# Designing a nanobody against a TNase-like protein

The target is a TNase-like domain-containing protein from the Cyanobacteriota/Melainabacteria group.

Target sequence: MKKFLIIVLTMFLNLSAFASERVQVTLSRIYDGDTIEVINEQNVKENIRLIGIDCFETKEIHRAYTQAYKNKMSIEEVTAKGVQQKKALVKLFETNNKKHLYLLRQGKDAYGRTLGIIYLGRLNINQYMLKSGNAMEYVYIKQ

Starting nanobody, with each chain numbered sequentially: DVQLQASGGGSVQAGGSLRLSCVASQNINDFMFMGWYRQVPGSQRERVALIFDDVTLYAGSVEGRFTISRDNAKNSIYLQMNNLKPEDSAVYYCRALDNNDYWGQGTQVTVSS

Co-folded model of the target and the binder:
Amino acid sequence: MKKFLIIVLTMFLNLSAFASERVQVTLSRIYDGDTIEVINEQNVKENIRLIGIDCFETKEIHRAYTQAYKNKMSIEEVTAKGVQQKKALVKLFETNNKKHLYLLRQGKDAYGRTLGIIYLGRLNINQYMLKSGNAMEYVYIKQ
Amino acid sequence: DVQLQASGGGSVQAGGSLRLSCVASQNINDFMFMGWYRQVPGSQRERVALIFDDVTLYAGSVEGRFTISRDNAKNSIYLQMNNLKPEDSAVYYCRALDNNDYWGQGTQVTVSS
Repeated sequence: MKKFLIIVLTMFLNLSAFASERVQVTLSRIYDGDTIEVINEQNVKENIRLIGIDCFETKEIHRAYTQAYKNKMSIEEVTAKGVQQKKALVKLFETNNKKHLYLLRQGKDAYGRTLGIIYLGRLNINQYMLKSGNAMEYVYIKQ
Repeated sequence: DVQLQASGGGSVQAGGSLRLSCVASQNINDFMFMGWYRQVPGSQRERVALIFDDVTLYAGSVEGRFTISRDNAKNSIYLQMNNLKPEDSAVYYCRALDNNDYWGQGTQVTVSS
């Protein structure tokens, strides 16, 4: 009895700690389909890389040429698809502009951006972008 | 405390053109979204065009005919409306969105056959 109560209480406390990691934020900018800027819970701007997805670049920068090569696309096709993917994210935020926005942090990338999951109310927008065909799957491979 | 002043409405024959203007009381770079919406009496307000940074969105019914643009120096956005049709007749509203939602006064557009 006492041992079972201790295990249940410990599990409950762990669940509460996990649930408190999600923080309310405010959208500040959308850079592309997988990268946004928010105003965080400390009223500081924070760049968020949407974990688990990848989008094409919207401009002819070095990574866009890499994407063109890897995907057997022209640079024009890459940037056009990147703009389409960004537009889908812009539309999602505009249509849901009255819903609360939440960030679940998952770490930092090599560039110092927060790797994160973004929720519009209950909607996981990382998964929404993938399921709607407006992002590609990206599996982080550590090391 | 944000004010949006829309202008440029009027009457025009089908196939004609009009240019709407919206002047904001503050720097338009401070807004996340700006756009044009329209409403016909008895209907809900619908999005016509949206601008966010370098991204523009259009309603399908106006794509290729309407162009949204911005002029940061004049704190203004514009809607160039070409090849106007009678179904484009509505009150047109300017909108700006940051943490708050701001609407301008409407400007009437009337397109006659």

None of these binders has been made or tested; all structures and binding effects are predictions.

## 1. L57F + N99I

Binder L57 in CDR2 rests against target K87, and binder N99 in CDR3 against target T26. For this mutant, predicted affinity falls far below that of the starting design, our current lead. No reliable pose emerges. Phenylalanine may be too bulky, or isoleucine a poor substitute for a polar amide, but we cannot separate the two.

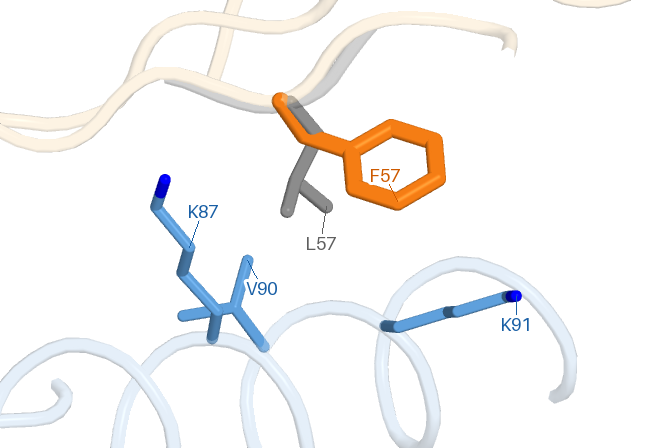
L57F is laid onto the earlier pose, with the old side chain gray, the new one orange, and target K87, V90 and K91 blue. Dashes in these pictures mark polar contacts in a single prediction; the description keeps to bonds found in a majority of the models.

## 2. D101N

Binder D101 in CDR3 only grazes target N97 and K98. When it comes to D101N, predicted binding gets worse, and the pose is uncertain. Asparagine keeps the size but removes the charge, so attraction to target K98 may matter even without close contact.

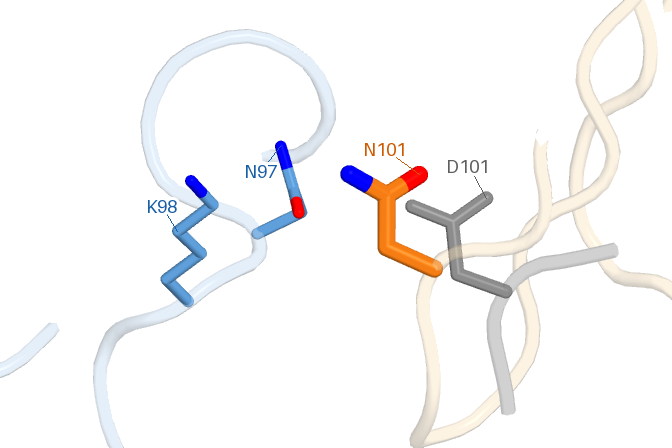
D101N is shown with target N97 and K98.

## 3. F52Q + D54S

In CDR2, binder F52 lies against target I30 and V90, while binder D54 forms a salt bridge with target K86. Once both mutations are made, the binder is expected to grip more loosely than the current lead. Its placement is unclear; losing either the hydrophobic ring or the charge could be responsible.

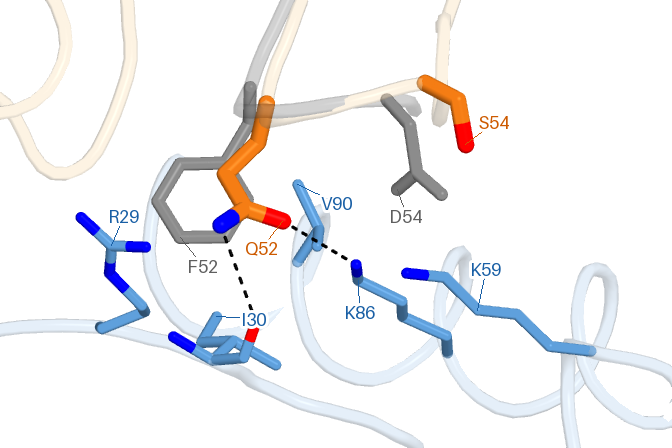
F52Q + D54S is shown with target R29, I30, K59, K86 and V90.

## 4. D98S

Binder D98 in CDR3 has no consistent partner on the target. For D98S, predicted affinity stays about level. Serine finds no partner either, which probably explains the indifference, although binder F33 loses contact with target V90. We keep D98.

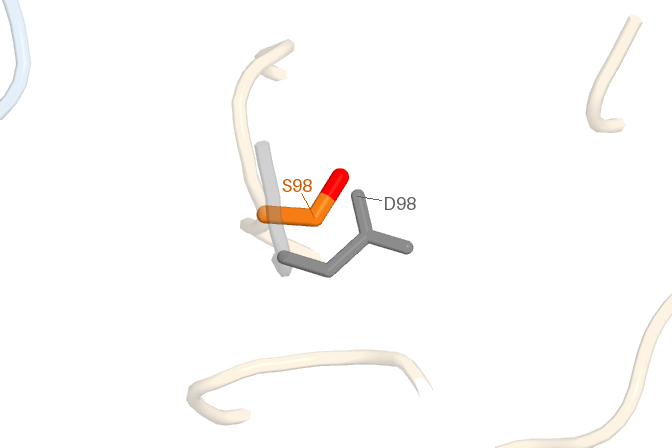
D98S is shown with no target residue near enough to draw.

## 5. L57I + L97Y

Binder L57 touches target K87, and binder L97 in CDR3 touches target N97, a loop residue. With this pair, predicted binding gets better, and the mutant becomes the current lead.

Binder I57 reaches K87, V90 and K91 on the target helix, where lysine's hydrocarbon stem offers a nonpolar surface. Binder Y97 keeps the contact with target N97 and adds a hydrogen bond to its backbone. Elsewhere, binder F33 loses target V90, and binder R47 no longer sits near the like charge of target K91. Either mutation could explain the gain.

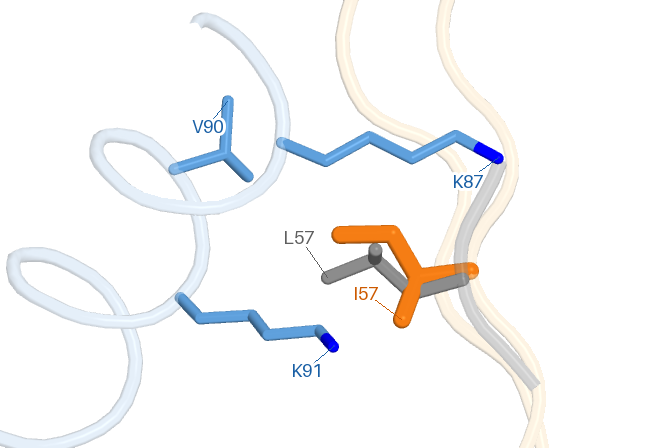
L57I is shown with target K87, V90 and K91.

## 6. I57L

Binder I57, touching target K87, V90 and K91, returns to leucine. Once this is done, the modelled grip is about as tight as the current lead's, so I57 stays. Leucine contacts both lysines but misses the valine, and binder R47 again approaches target K91. Since the two isomers perform alike, L97Y probably supplies most of the preceding gain.

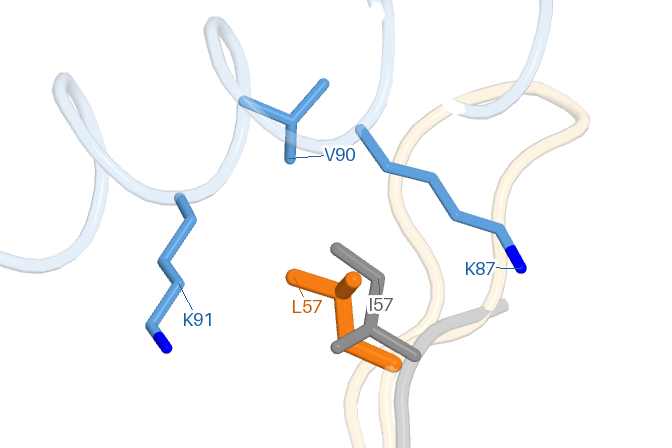
I57L is shown with target K87, V90 and K91.

## 7. L50N

Binder L50 in CDR2 leans against E94 on the target helix. For L50N, predicted affinity falls sharply, with no dependable pose. A plausible reason is that leucine covers the glutamate's stem and shelters its bonds to the binder from water, which polar asparagine would do poorly.

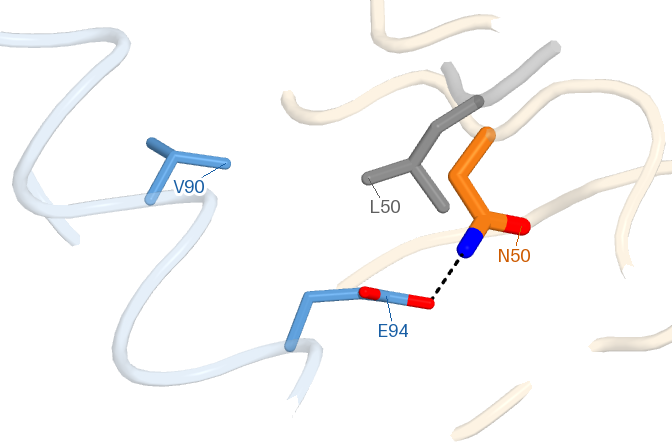
L50N is shown with target V90 and E94.

## 8. D53E + D101V

In the current lead, D53 in CDR2 forms salt bridges with target R29 and K86, and binder D101 forms one with target K98. With these mutations, predicted binding gets much worse, and the new contacts cannot be read. The longer glutamate may misplace one charge, while valine removes the other.

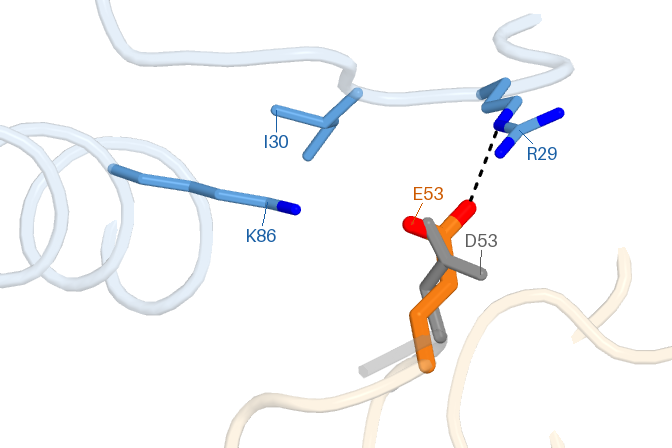
D53E is shown with target R29, I30 and K86.

## 9. D53S

Now binder D53, the partner of target R29 and K86, changes alone. Once it becomes serine, the binder is expected to hold on far more loosely. No convincing pose remains, likely because a neutral hydroxyl cannot replace a carboxylate between two positive side chains.

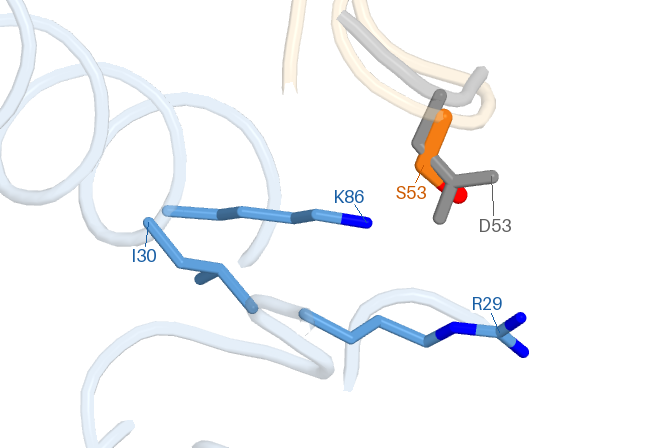
D53S is shown with target R29, I30 and K86.

## 10. R95E

Binder R95 in CDR3 makes a salt bridge with target E94 and a hydrogen bond to target N97. For R95E, predicted affinity falls steeply. The pose is unreliable, but in the old arrangement two acids would face each other, probably turning attraction into repulsion.

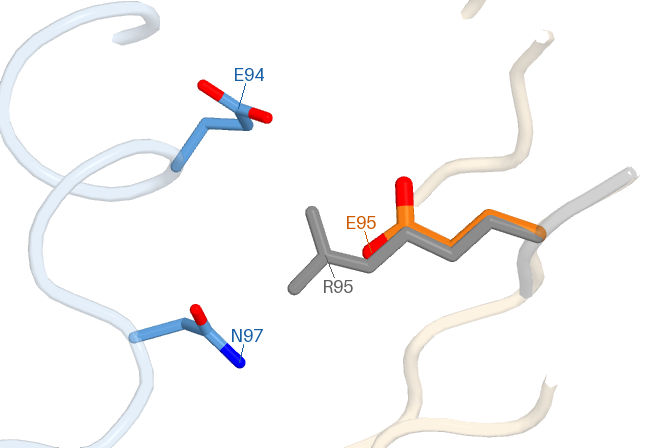
R95E is laid onto the earlier pose beside target E94 and N97.

## 11. I57Q + R95Q

Binder I57 lies along target K87, V90 and K91, and binder R95 engages target E94 and N97. With glutamine at both positions, predicted binding gets much worse, leaving no trustworthy pose. A hydrophobic side chain and a charge disappear together, so this mutant cannot apportion the loss.

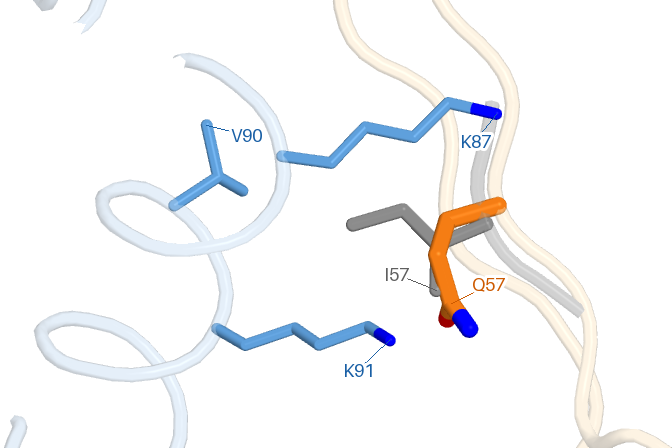
I57Q, from the double mutant, is laid onto the earlier pose beside target K87, V90 and K91.

## 12. I57Q

Here only binder I57 changes, at its contact with target K87, V90 and K91. Once I57Q is made, the predicted grip is far looser than the current lead's, and the pose is uncertain. This mutation is thus damaging even with binder R95 intact. Because leucine is tolerated, the site appears to need aliphatic character.

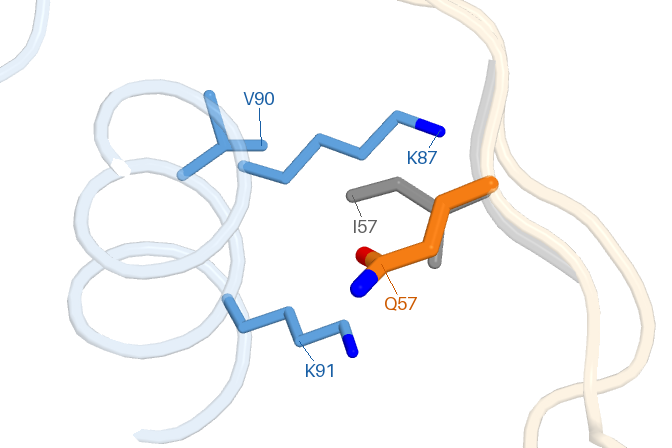
I57Q is laid onto the earlier pose beside target K87, V90 and K91.

## 13. D54E + R95A

Binder D54 pairs with target K86, and binder R95 bonds to target E94 and N97. For this mutant, predicted affinity falls a long way, without a settled pose. Removing the arginine is a reasonable suspect, though lengthening the acid may also contribute.

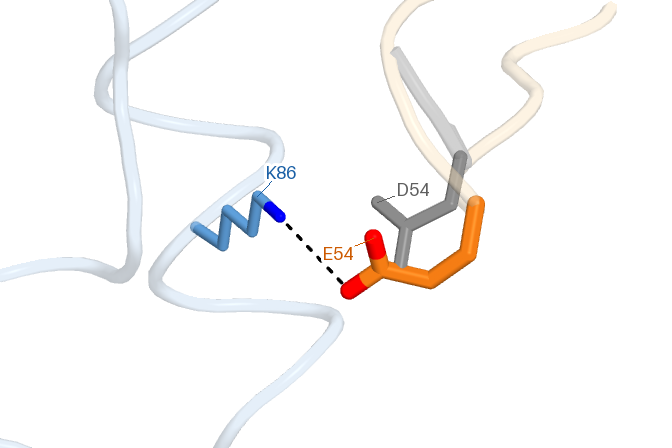
D54E is shown with target K86.

## 14. M32I

Binder M32 in CDR1 touches L27 and S28 on a target strand. When it comes to M32I, predicted binding gets better, giving a new current lead. Isoleucine retains only target L27, and binder R47 moves near target K91 again, so the contacts do not explain the gain. Perhaps the stiffer, branched side chain loses less freedom on binding.

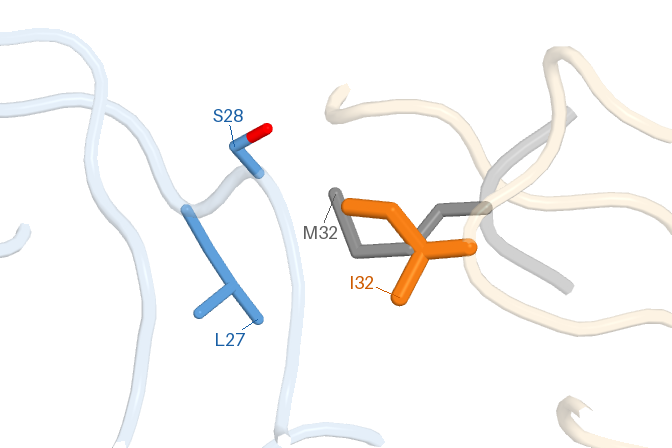
M32I is shown with target L27 and S28.

## 15. D53N + N99D

Binder D53 bridges target R29 and K86; binder N99 touches target T26 and hydrogen-bonds to the backbone of target L27. Once both change, the binder is expected to grip far more loosely. It cannot be placed with confidence. Neutralizing position 53 echoes D53S and may suffice, although N99D is not tested alone.

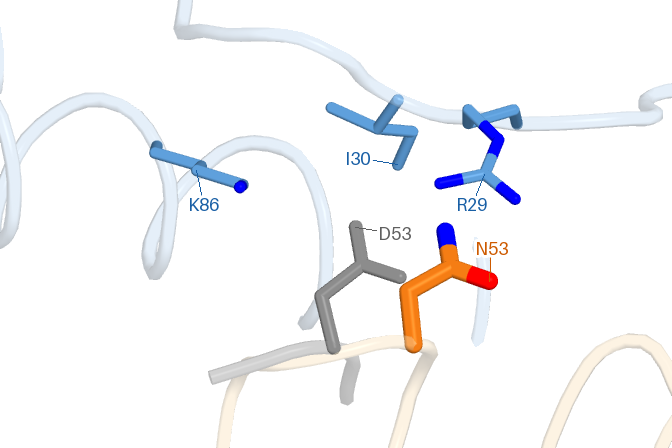
D53N is shown with target R29, I30 and K86.

## 16. T56P + Y97L

Binder T56 in CDR2 hydrogen-bonds through its backbone to target K87, while binder Y97 touches target N97 and bonds to its backbone. For this mutant, predicted affinity falls.

Proline preserves the bond to target K87, whereas leucine touches target N97 without bonding. Binder F52 gains target K87, binder V55 loses target K86, and binder N99 loses its bond to target L27. The result fits a benefit from tyrosine, but proline may also distort CDR2.

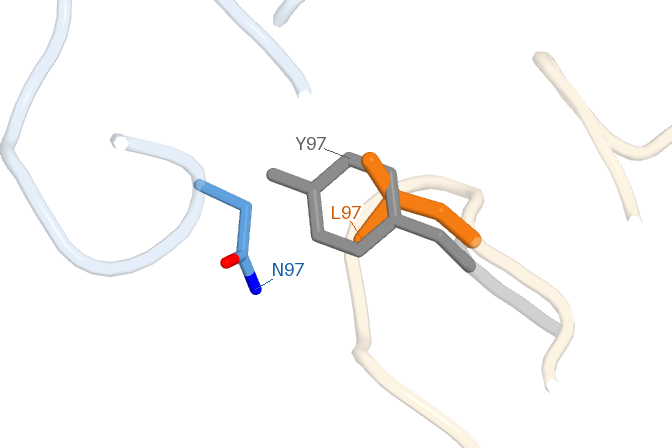
Y97L is shown with target N97.

## 17. D98N + N99G

Binder D98 still lacks a steady partner, while binder N99 contacts target T26 and the backbone of target L27. With this pair, predicted binding gets better, and both mutations join the current lead.

The new residues merely brush target T26 and L27. However, binder I32 now also reaches target S28 and I30, and binder F52 reaches target K87. Binder V55 loses target K86, and binder Y97 loses its hydrogen bond to target N97. A more flexible, less charged CDR3 may let neighbouring loops settle closer, though neither mutation can take sole credit.

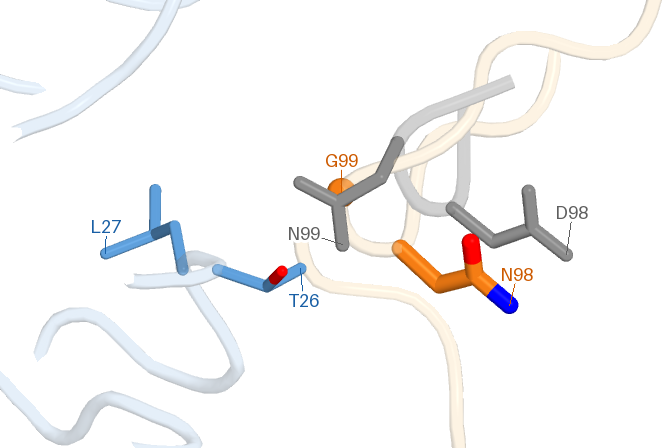
D98N + N99G is shown with target T26 and L27.

## 18. R95Y

Binder R95 now holds target E94 through both a salt bridge and a hydrogen bond to its backbone. Once R95Y is made, the modelled grip is far looser than the current lead's.

Tyrosine instead hydrogen-bonds to target N97. Binder D101 gains a salt bridge with target K98, and binder R47 is no longer near target K91. These favorable-looking changes apparently cannot repay the lost bonds to target E94.

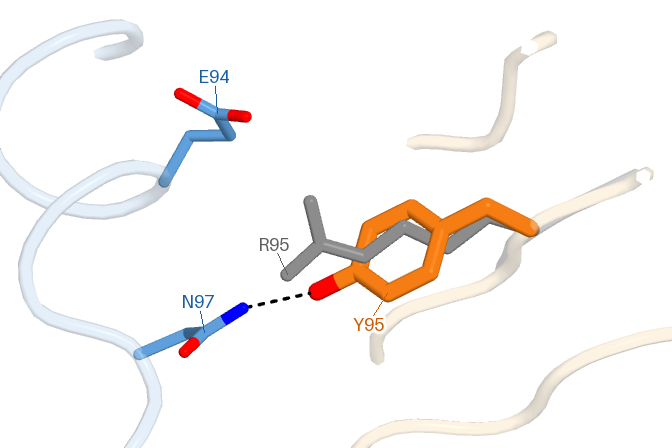
R95Y is shown with target E94 and N97.

## The final design and what the target wants

The best design is mutant 17, carrying M32I + L57I + L97Y + D98N + N99G. Its predicted binding is far better than the starting design's, with moderate confidence in the modelled interface.

Final sequence: DVQLQASGGGSVQAGGSLRLSCVASQNINDFIFMGWYRQVPGSQRERVALIFDDVTIYAGSVEGRFTISRDNAKNSIYLQMNNLKPEDSAVYYCRAYNGNDYWGQGTQVTVSS

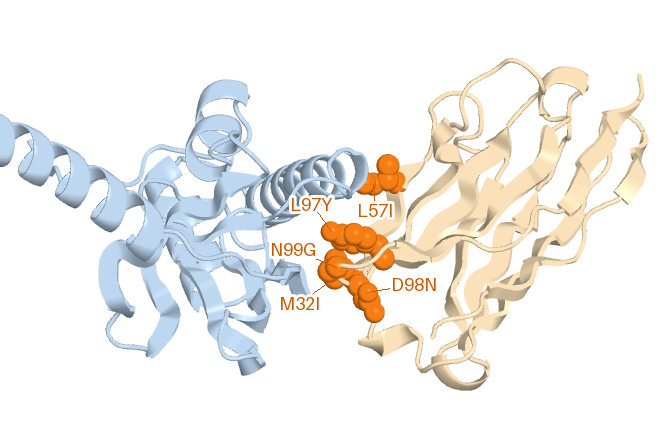
The final complex shows the target in pale blue and the binder in pale orange, with side chains changed from the start as orange spheres.

The predictions favor complementary charges along the target helix: arginine at binder position 95 for target E94, and aspartate at 53 for target K86 and, in earlier leads, target R29. The binder's framework also engages target E94, through a hydrogen bond from Y37 and a salt bridge from R47, although neither is varied here.

Around these charges, the predictions favor hydrophobic binder residues: leucine at 50, isoleucine or leucine at 57, and isoleucine at 32 against the target strand. F52 also seems worth keeping, on the evidence of a double mutant. In CDR3, they favor tyrosine at 97, aspartate at 101, and N98 with G99 as a pair.

The changes to avoid, by these predictions, are removing the charges at binder positions 53, 95 or 101, reversing the charge at 95, and putting polar amides at 50 or 57.